Client: The target is an S1 motif domain-containing protein from Hymenobacter, possibly just one domain of it. What is the site like?

Target sequence: MNGWRIIPNPPFADGLFSEQQTAAWELLKLHLPAGNVLTGKVYIQAEFGVFYDAGLGFPVLINVTEFGNPEGGMLFPDDYPALGSTISGKVWGFDETNRQIRVGRLPDFRVTYRLYTAEEGGRKTPAY

Starting minibinder: MTIEEVIKEFAEFGKKNGVTPEQVYFLIRWSHQYTKNEELKAILKEIMEMYEKDPEKVLEKLSQ

The two are predicted to dock like this:
Amino acid sequence: MNGWRIIPNPPFADGLFSEQQTAAWELLKLHLPAGNVLTGKVYIQAEFGVFYDAGLGFPVLINVTEFGNPEGGMLFPDDYPALGSTISGKVWGFDETNRQIRVGRLPDFRVTYRLYTAEEGGRKTPAY
Amino acid sequence: MTIEEVIKEFAEFGKKNGVTPEQVYFLIRWSHQYTKNEELKAILKEIMEMYEKDPEKVLEKLSQ
């Protein structure tokens, strides 16, 4: 468990995998096409990424490769988006096994970091 | 590493962080999905199979 950080009373409901939630999951997928931007507060940090609450009733996962430093060296948890912080991601898919909304990074957030270290004197504050 | 030891570790994490047994069970599922430790992955799958058969028993164990 040393690779996990979580807020108290995290905002996900019991029964995410129940038959009662199946209709809600199918409706969500119909109304949330790929490319939509989801914004919310981080409630779990894990070594593989963070989960955040976009108010949709299902977990939203952004993988560490989507927000990580292209030069490597992402130290868990201090370099990850902080618990309770607001982040955004663009929907690219859905995981049917665990009913997760999968998001990727917004285009400008890591490219800007690389360009600024080369051209603008090392402005290095990634947006989390 | 045993099933009982893994359940205890997750249960202790849940108590420390104010997380319900059912929420801890979701962490078990997500750990199974993403872990690269094959021994742990097999144990987590066994716990998930136990949950499918008797969820109340697994949740009771996670509340300890």

Consultant: The target offers hydrophobic strand residues, including Trp4, Ile6, Ile44 and Phe51, a loop spanning Pro10 to Phe17, and a polar patch of Asp95, Asn98 and Gln100. The binder meets them mainly through helices 1 and 2. All structures and binding changes here are computed, with no confirmation by measurement.

Client: What do the binder edits Glu22Gln, Tyr34Phe and Glu52Asp do?

Consultant: Predicted affinity falls sharply. Phenylalanine lacks the hydroxyl that lets Tyr34, on helix 2, hydrogen-bond to target Gln100. With three edits and no reliable pose, though, the cause is uncertain. The starting design remains the current lead.

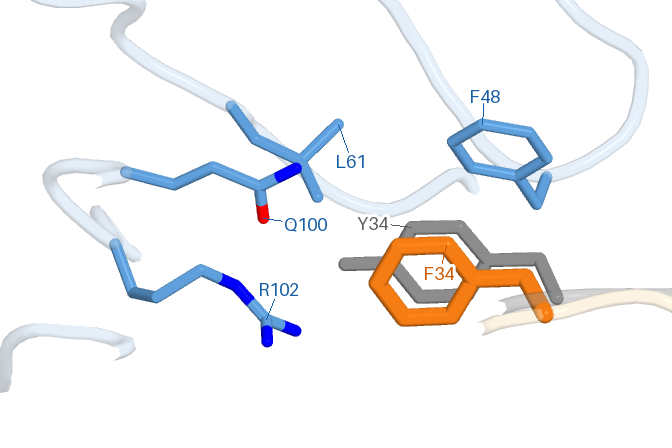
Tyr34Phe overlaid on the earlier pose, with the old side chain gray, the new one orange, and target Phe48, Leu61 and Gln100 blue. Here and below, any dashes link polar atoms that lie close in one sampled model; the discussion ignores those that don't recur across predictions.

Client: And Glu22Ile, Gln23Lys, Leu27Val and Tyr34Gln, along helix 2?

Consultant: They are predicted to be very damaging, and the binder cannot be placed confidently. Valine may fall short of target Trp4, while glutamine gives up the ring resting against target Phe48 and Leu61.

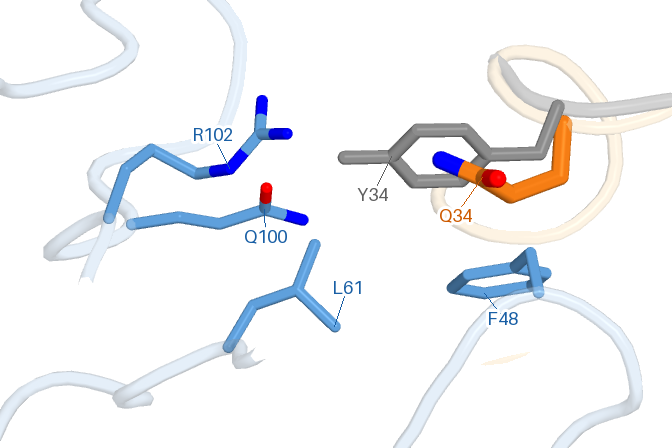
Tyr34Gln overlaid on the earlier pose, near target Phe48 and Leu61.

Client: What about Glu9Tyr and Phe10Ile in helix 1, with Ser31Trp and Gln33Asp in helix 2?

Consultant: This variant is expected to reduce affinity, and its pose is uncertain. The original helix 1 pair touches target Met1, and binder Gln33 hydrogen-bonds across the polar patch, where aspartate might repel target Asp95.

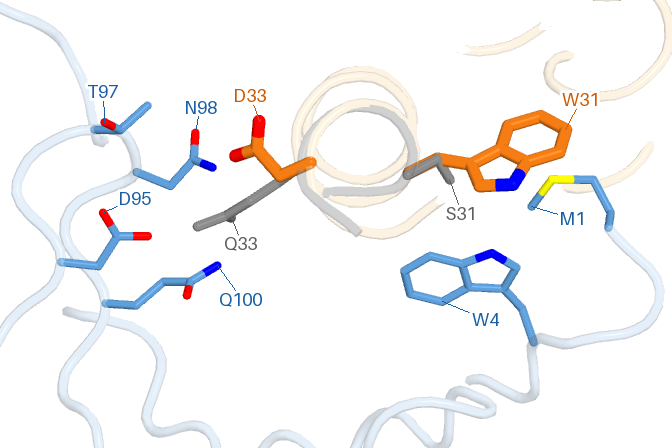
Gln33Asp and Ser31Trp overlaid on the earlier pose, near target Trp4, Asp95 and Asn98.

Client: How do Gln23Phe, Leu27Ile, Ser31Trp and Tyr34Trp fare?

Consultant: Together they are computed to be unfavorable. So much aromatic bulk could crowd helix 2 against the target, but no dependable structure shows which edit matters.

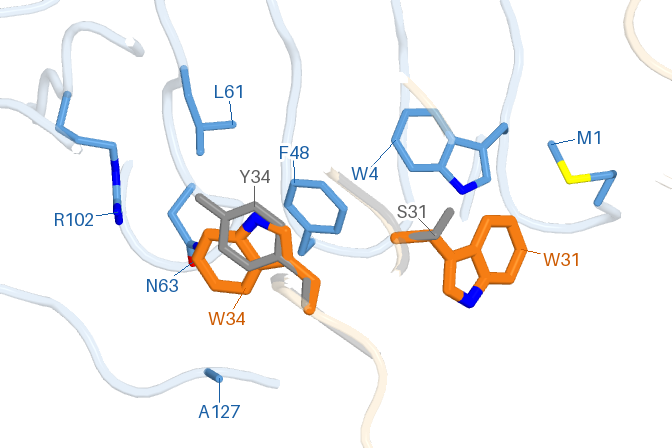
Tyr34Trp and Ser31Trp with target Trp4, Phe48 and Leu61.

Client: And Val19Leu alone, in the loop before helix 2?

Consultant: Predicted affinity rises, making this the current lead. Both side chains lie against target Ile6 and Pro10, so the longer leucine may simply fill that hydrophobic spot better. The gain comes even though binder Gln23 loses contact with target Pro10.

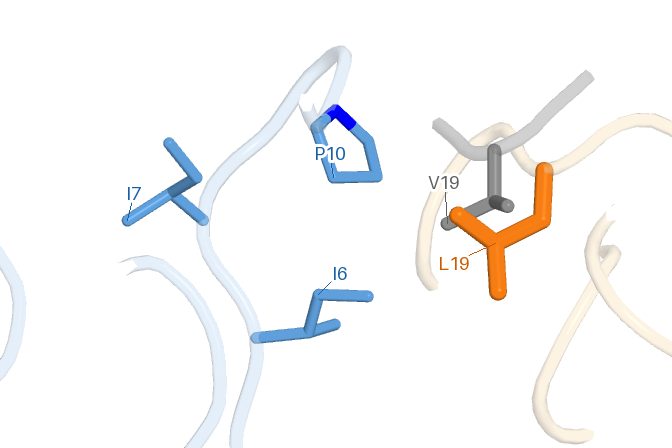
Val19Leu with target Ile6 and Pro10.

Client: What follows from Phe26Met, Trp30Pro and Gln33Ser?

Consultant: They are predicted to diminish binding greatly, with no trustworthy pose. Binder Trp30 nestles among target Trp4, Phe12, Ile44 and Phe51. Proline removes that large ring system and probably distorts helix 2.

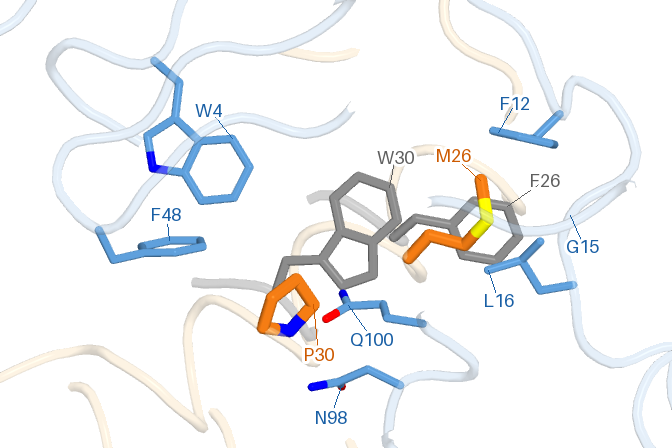
Trp30Pro and Phe26Met with target Trp4, Phe12 and Leu16.

Client: What about Tyr34Trp by itself?

Consultant: It is predicted to be tolerated, with about the same affinity, so the current lead stays. Tryptophan still touches target Phe48, Leu61 and Arg102 and adds Asn63, but loses hydrogen bonds to Gln100 and Arg102. The extra packing may offset that loss.

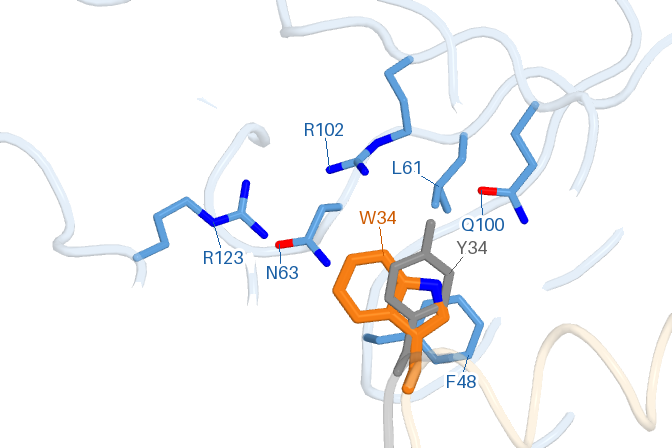
Tyr34Trp with target Phe48, Leu61, Asn63 and Arg102.

Client: And Leu19Ser, Gln23Met, Gln33Glu and Asn37Met?

Consultant: Predicted affinity falls steeply, and the new contacts are unclear. Serine would cover target Ile6 and Pro10 poorly, and glutamate would bring a like charge toward target Asp95.

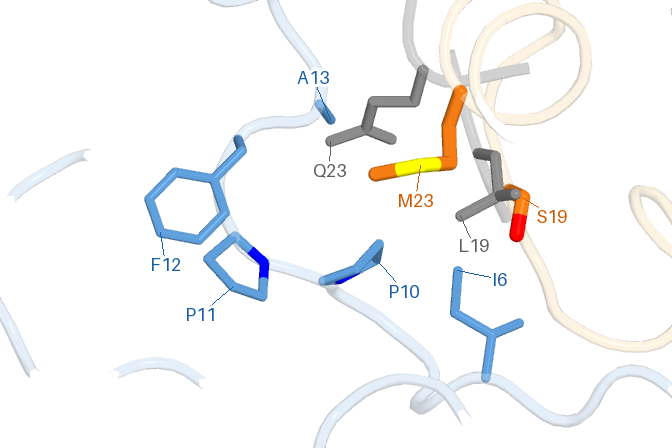
Gln23Met and Leu19Ser with target Ile6, Pro10 and Phe12.

Client: How about Glu9Val, Trp30Val and Ser31Lys?

Consultant: The combination is predicted to be damaging. Binder Val9 loses the hydrogen bond to target Met1 and only grazes it. Val30 keeps target Trp4 and Phe51 and gains Phe48, but gives up Phe12, Ile44, Pro59 and Asn98. New packing, including binder Lys31 against target Trp4, apparently cannot compensate.

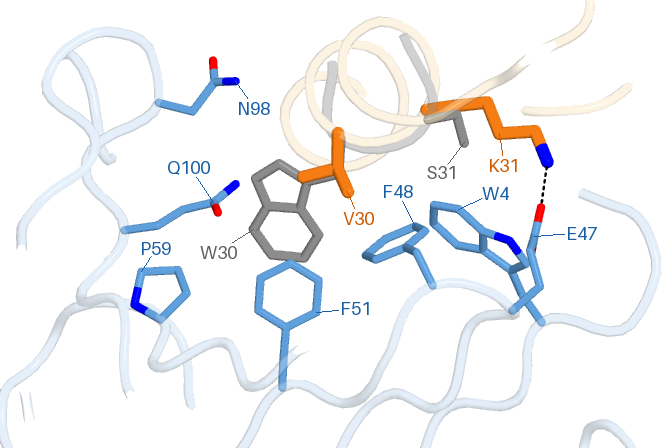
Trp30Val and Ser31Lys with target Trp4, Phe48 and Phe51.

Client: What does Ser31Arg do alone?

Consultant: It is computed to be highly unfavorable, leaving no credible pose. The helix 2 serine just brushes target Trp4, so perhaps a long, charged side chain fits poorly there.

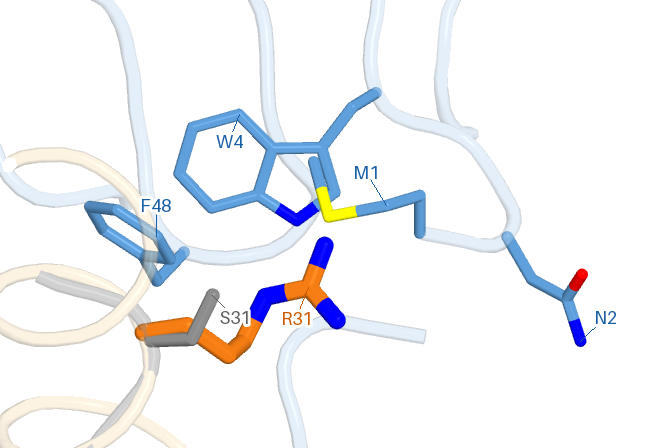
Ser31Arg overlaid on the earlier pose, near target Trp4 and Phe48.

Client: And Glu22Asn, Phe26Trp, Arg29Trp and Lys36Ile?

Consultant: They are expected to reduce affinity substantially, and placement is unreliable. Binder Arg29 hydrogen-bonds to target Asn98 and the Thr97 backbone, which tryptophan is unlikely to reproduce. Enlarging binder Phe26 may also crowd target Phe12, Leu16 and Phe17.

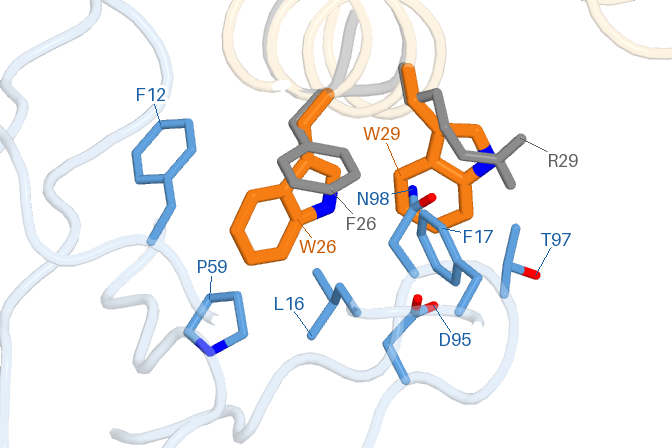
Phe26Trp and Arg29Trp overlaid on the earlier pose, near target Phe12, Phe17 and Asn98.

Client: What about the single edit Tyr34Val?

Consultant: Predicted affinity falls a long way, without a settled pose. Since tryptophan is tolerated without tyrosine's hydrogen bonds, the likelier problem is losing a large ring against target Phe48 and Leu61.

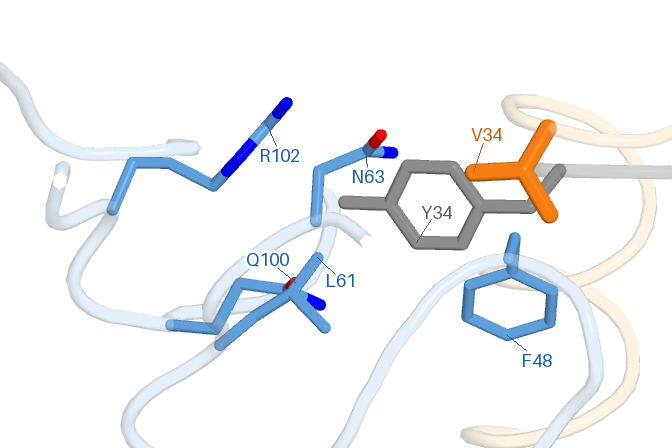
Tyr34Val with target Phe48, Leu61 and Arg102.

Client: How do Glu22Met, Gln23Leu, Trp30Phe and Gln33Glu fare?

Consultant: They are predicted to diminish binding severely, and no firm contacts explain why. Every variant so far with an acid at binder position 33 fares poorly, suggesting repulsion by target Asp95, though none isolates that edit.

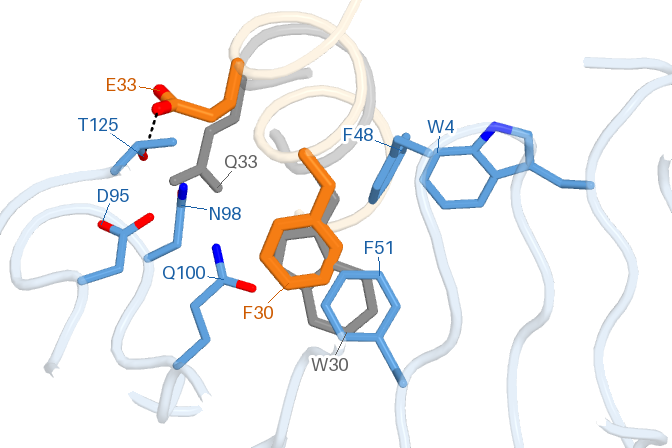
Trp30Phe and Gln33Glu with target Trp4, Phe51 and Asp95.

Client: And Thr20Lys, Gln23Phe, Trp30Gln and Gln33Ser?

Consultant: This variant is predicted to boost binding greatly and becomes the current lead. The binder shifts its pose. In its loop, where threonine has no steady contact, Lys20 forms a salt bridge with target Asp14. Binder Phe23 exchanges glutamine's contact with target Phe12 for a hydrophobic pocket of Ile6, Pro10, Ala13, Tyr43 and Ile44.

Binder Gln30 keeps target Trp4 and Phe51 and hydrogen-bonds to Gln100, while Ser33 retains only the bond to target Asn98. Gln23Phe and Gln33Ser also appear in unfavorable variants, so the credit belongs to the combination.

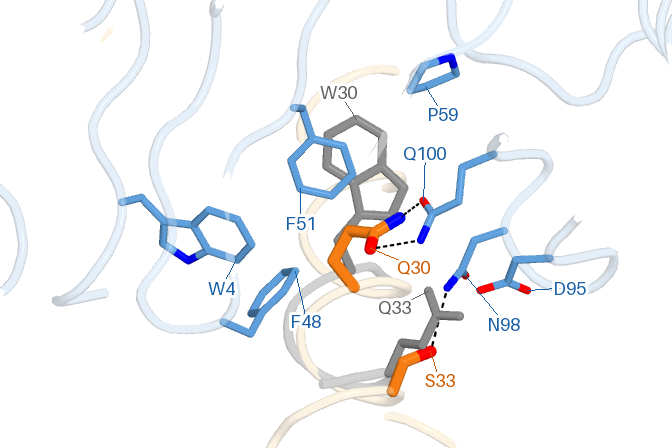
Trp30Gln and Gln33Ser with target Trp4, Phe51, Asn98 and Gln100.

Client: What happens with Phe23Val, Arg29Leu and Tyr34Ala?

Consultant: They are computed to be strongly unfavorable, and the pose becomes doubtful. Two packing rings disappear, and leucine's side chain cannot hydrogen-bond to the target Thr97 backbone. Any of these losses could contribute.

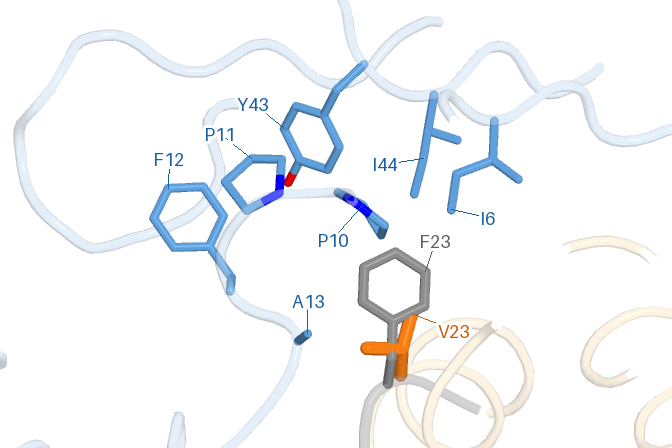
Phe23Val with target Ile6, Pro10, Tyr43 and Ile44.

Client: And Glu9Met, Glu22Arg and Leu27Ile?

Consultant: They are expected to enhance affinity, and all three join the current lead. Arginine replaces a negative charge beside target Asp14, plausibly relieving repulsion, though no salt bridge appears. Binder Met9 touches target Met1 without the old hydrogen bond, and Ile27 keeps target Trp4 but loses Ile6. Binder Phe23 also gains a backbone hydrogen bond with target Ala13. Each edit's share is unknown.

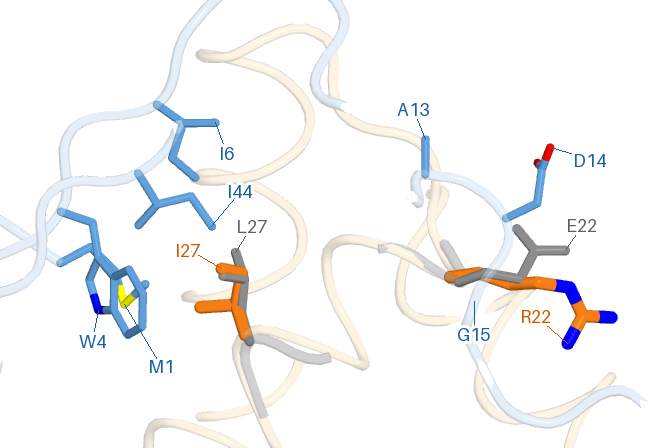
Leu27Ile and Glu22Arg with target Trp4, Ile6 and Asp14.

Client: Which design is best overall?

Consultant: That last variant, with predicted affinity far above the start and a confidently modelled interface. It carries Glu9Met, Val19Leu, Thr20Lys, Glu22Arg, Gln23Phe, Leu27Ile, Trp30Gln and Gln33Ser.

Final sequence: MTIEEVIKMFAEFGKKNGLKPRFVYFIIRQSHSYTKNEELKAILKEIMEMYEKDPEKVLEKLSQ

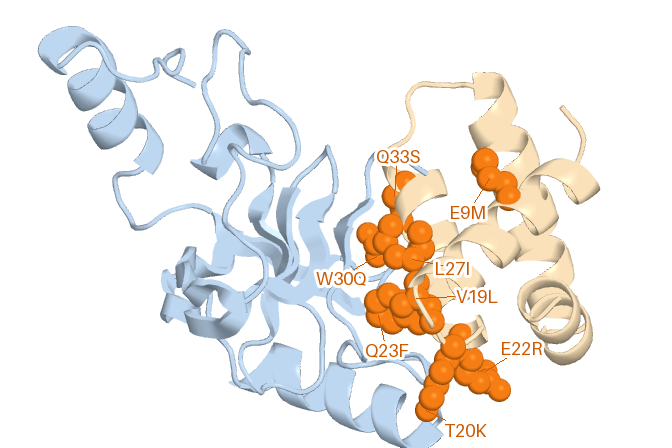
The final complex, with the target pale blue, the binder pale orange and side chains that differ from the start as orange spheres.

Client: So what does this target want from a binder?

Consultant: The predictions favor a broad hydrophobic face. Binder Leu19 and Phe23 cover target Ile6 and Pro10, with leucine the only gain shown by a single edit. Binder Met9, Phe10, Phe13 and Ile27 cover the region of target Met1 and Trp4, and binder Phe26 meets target Leu16, Phe51 and Pro59. Binder position 34 favors tyrosine or tryptophan against target Phe48 and Leu61.

Around that face, they favor positive side chains at binder positions 20 and 22 near target Asp14, and hydrogen bonds from binder Arg29, Gln30 and Ser33 to target Thr97, Gln100 and Asn98, respectively. These preferences rest on combined edits.

The predictions most directly disfavor arginine at binder position 31 and valine at 34. Less certainly, they argue against other bulky residues at 31, acids at 33 and proline within helix 2.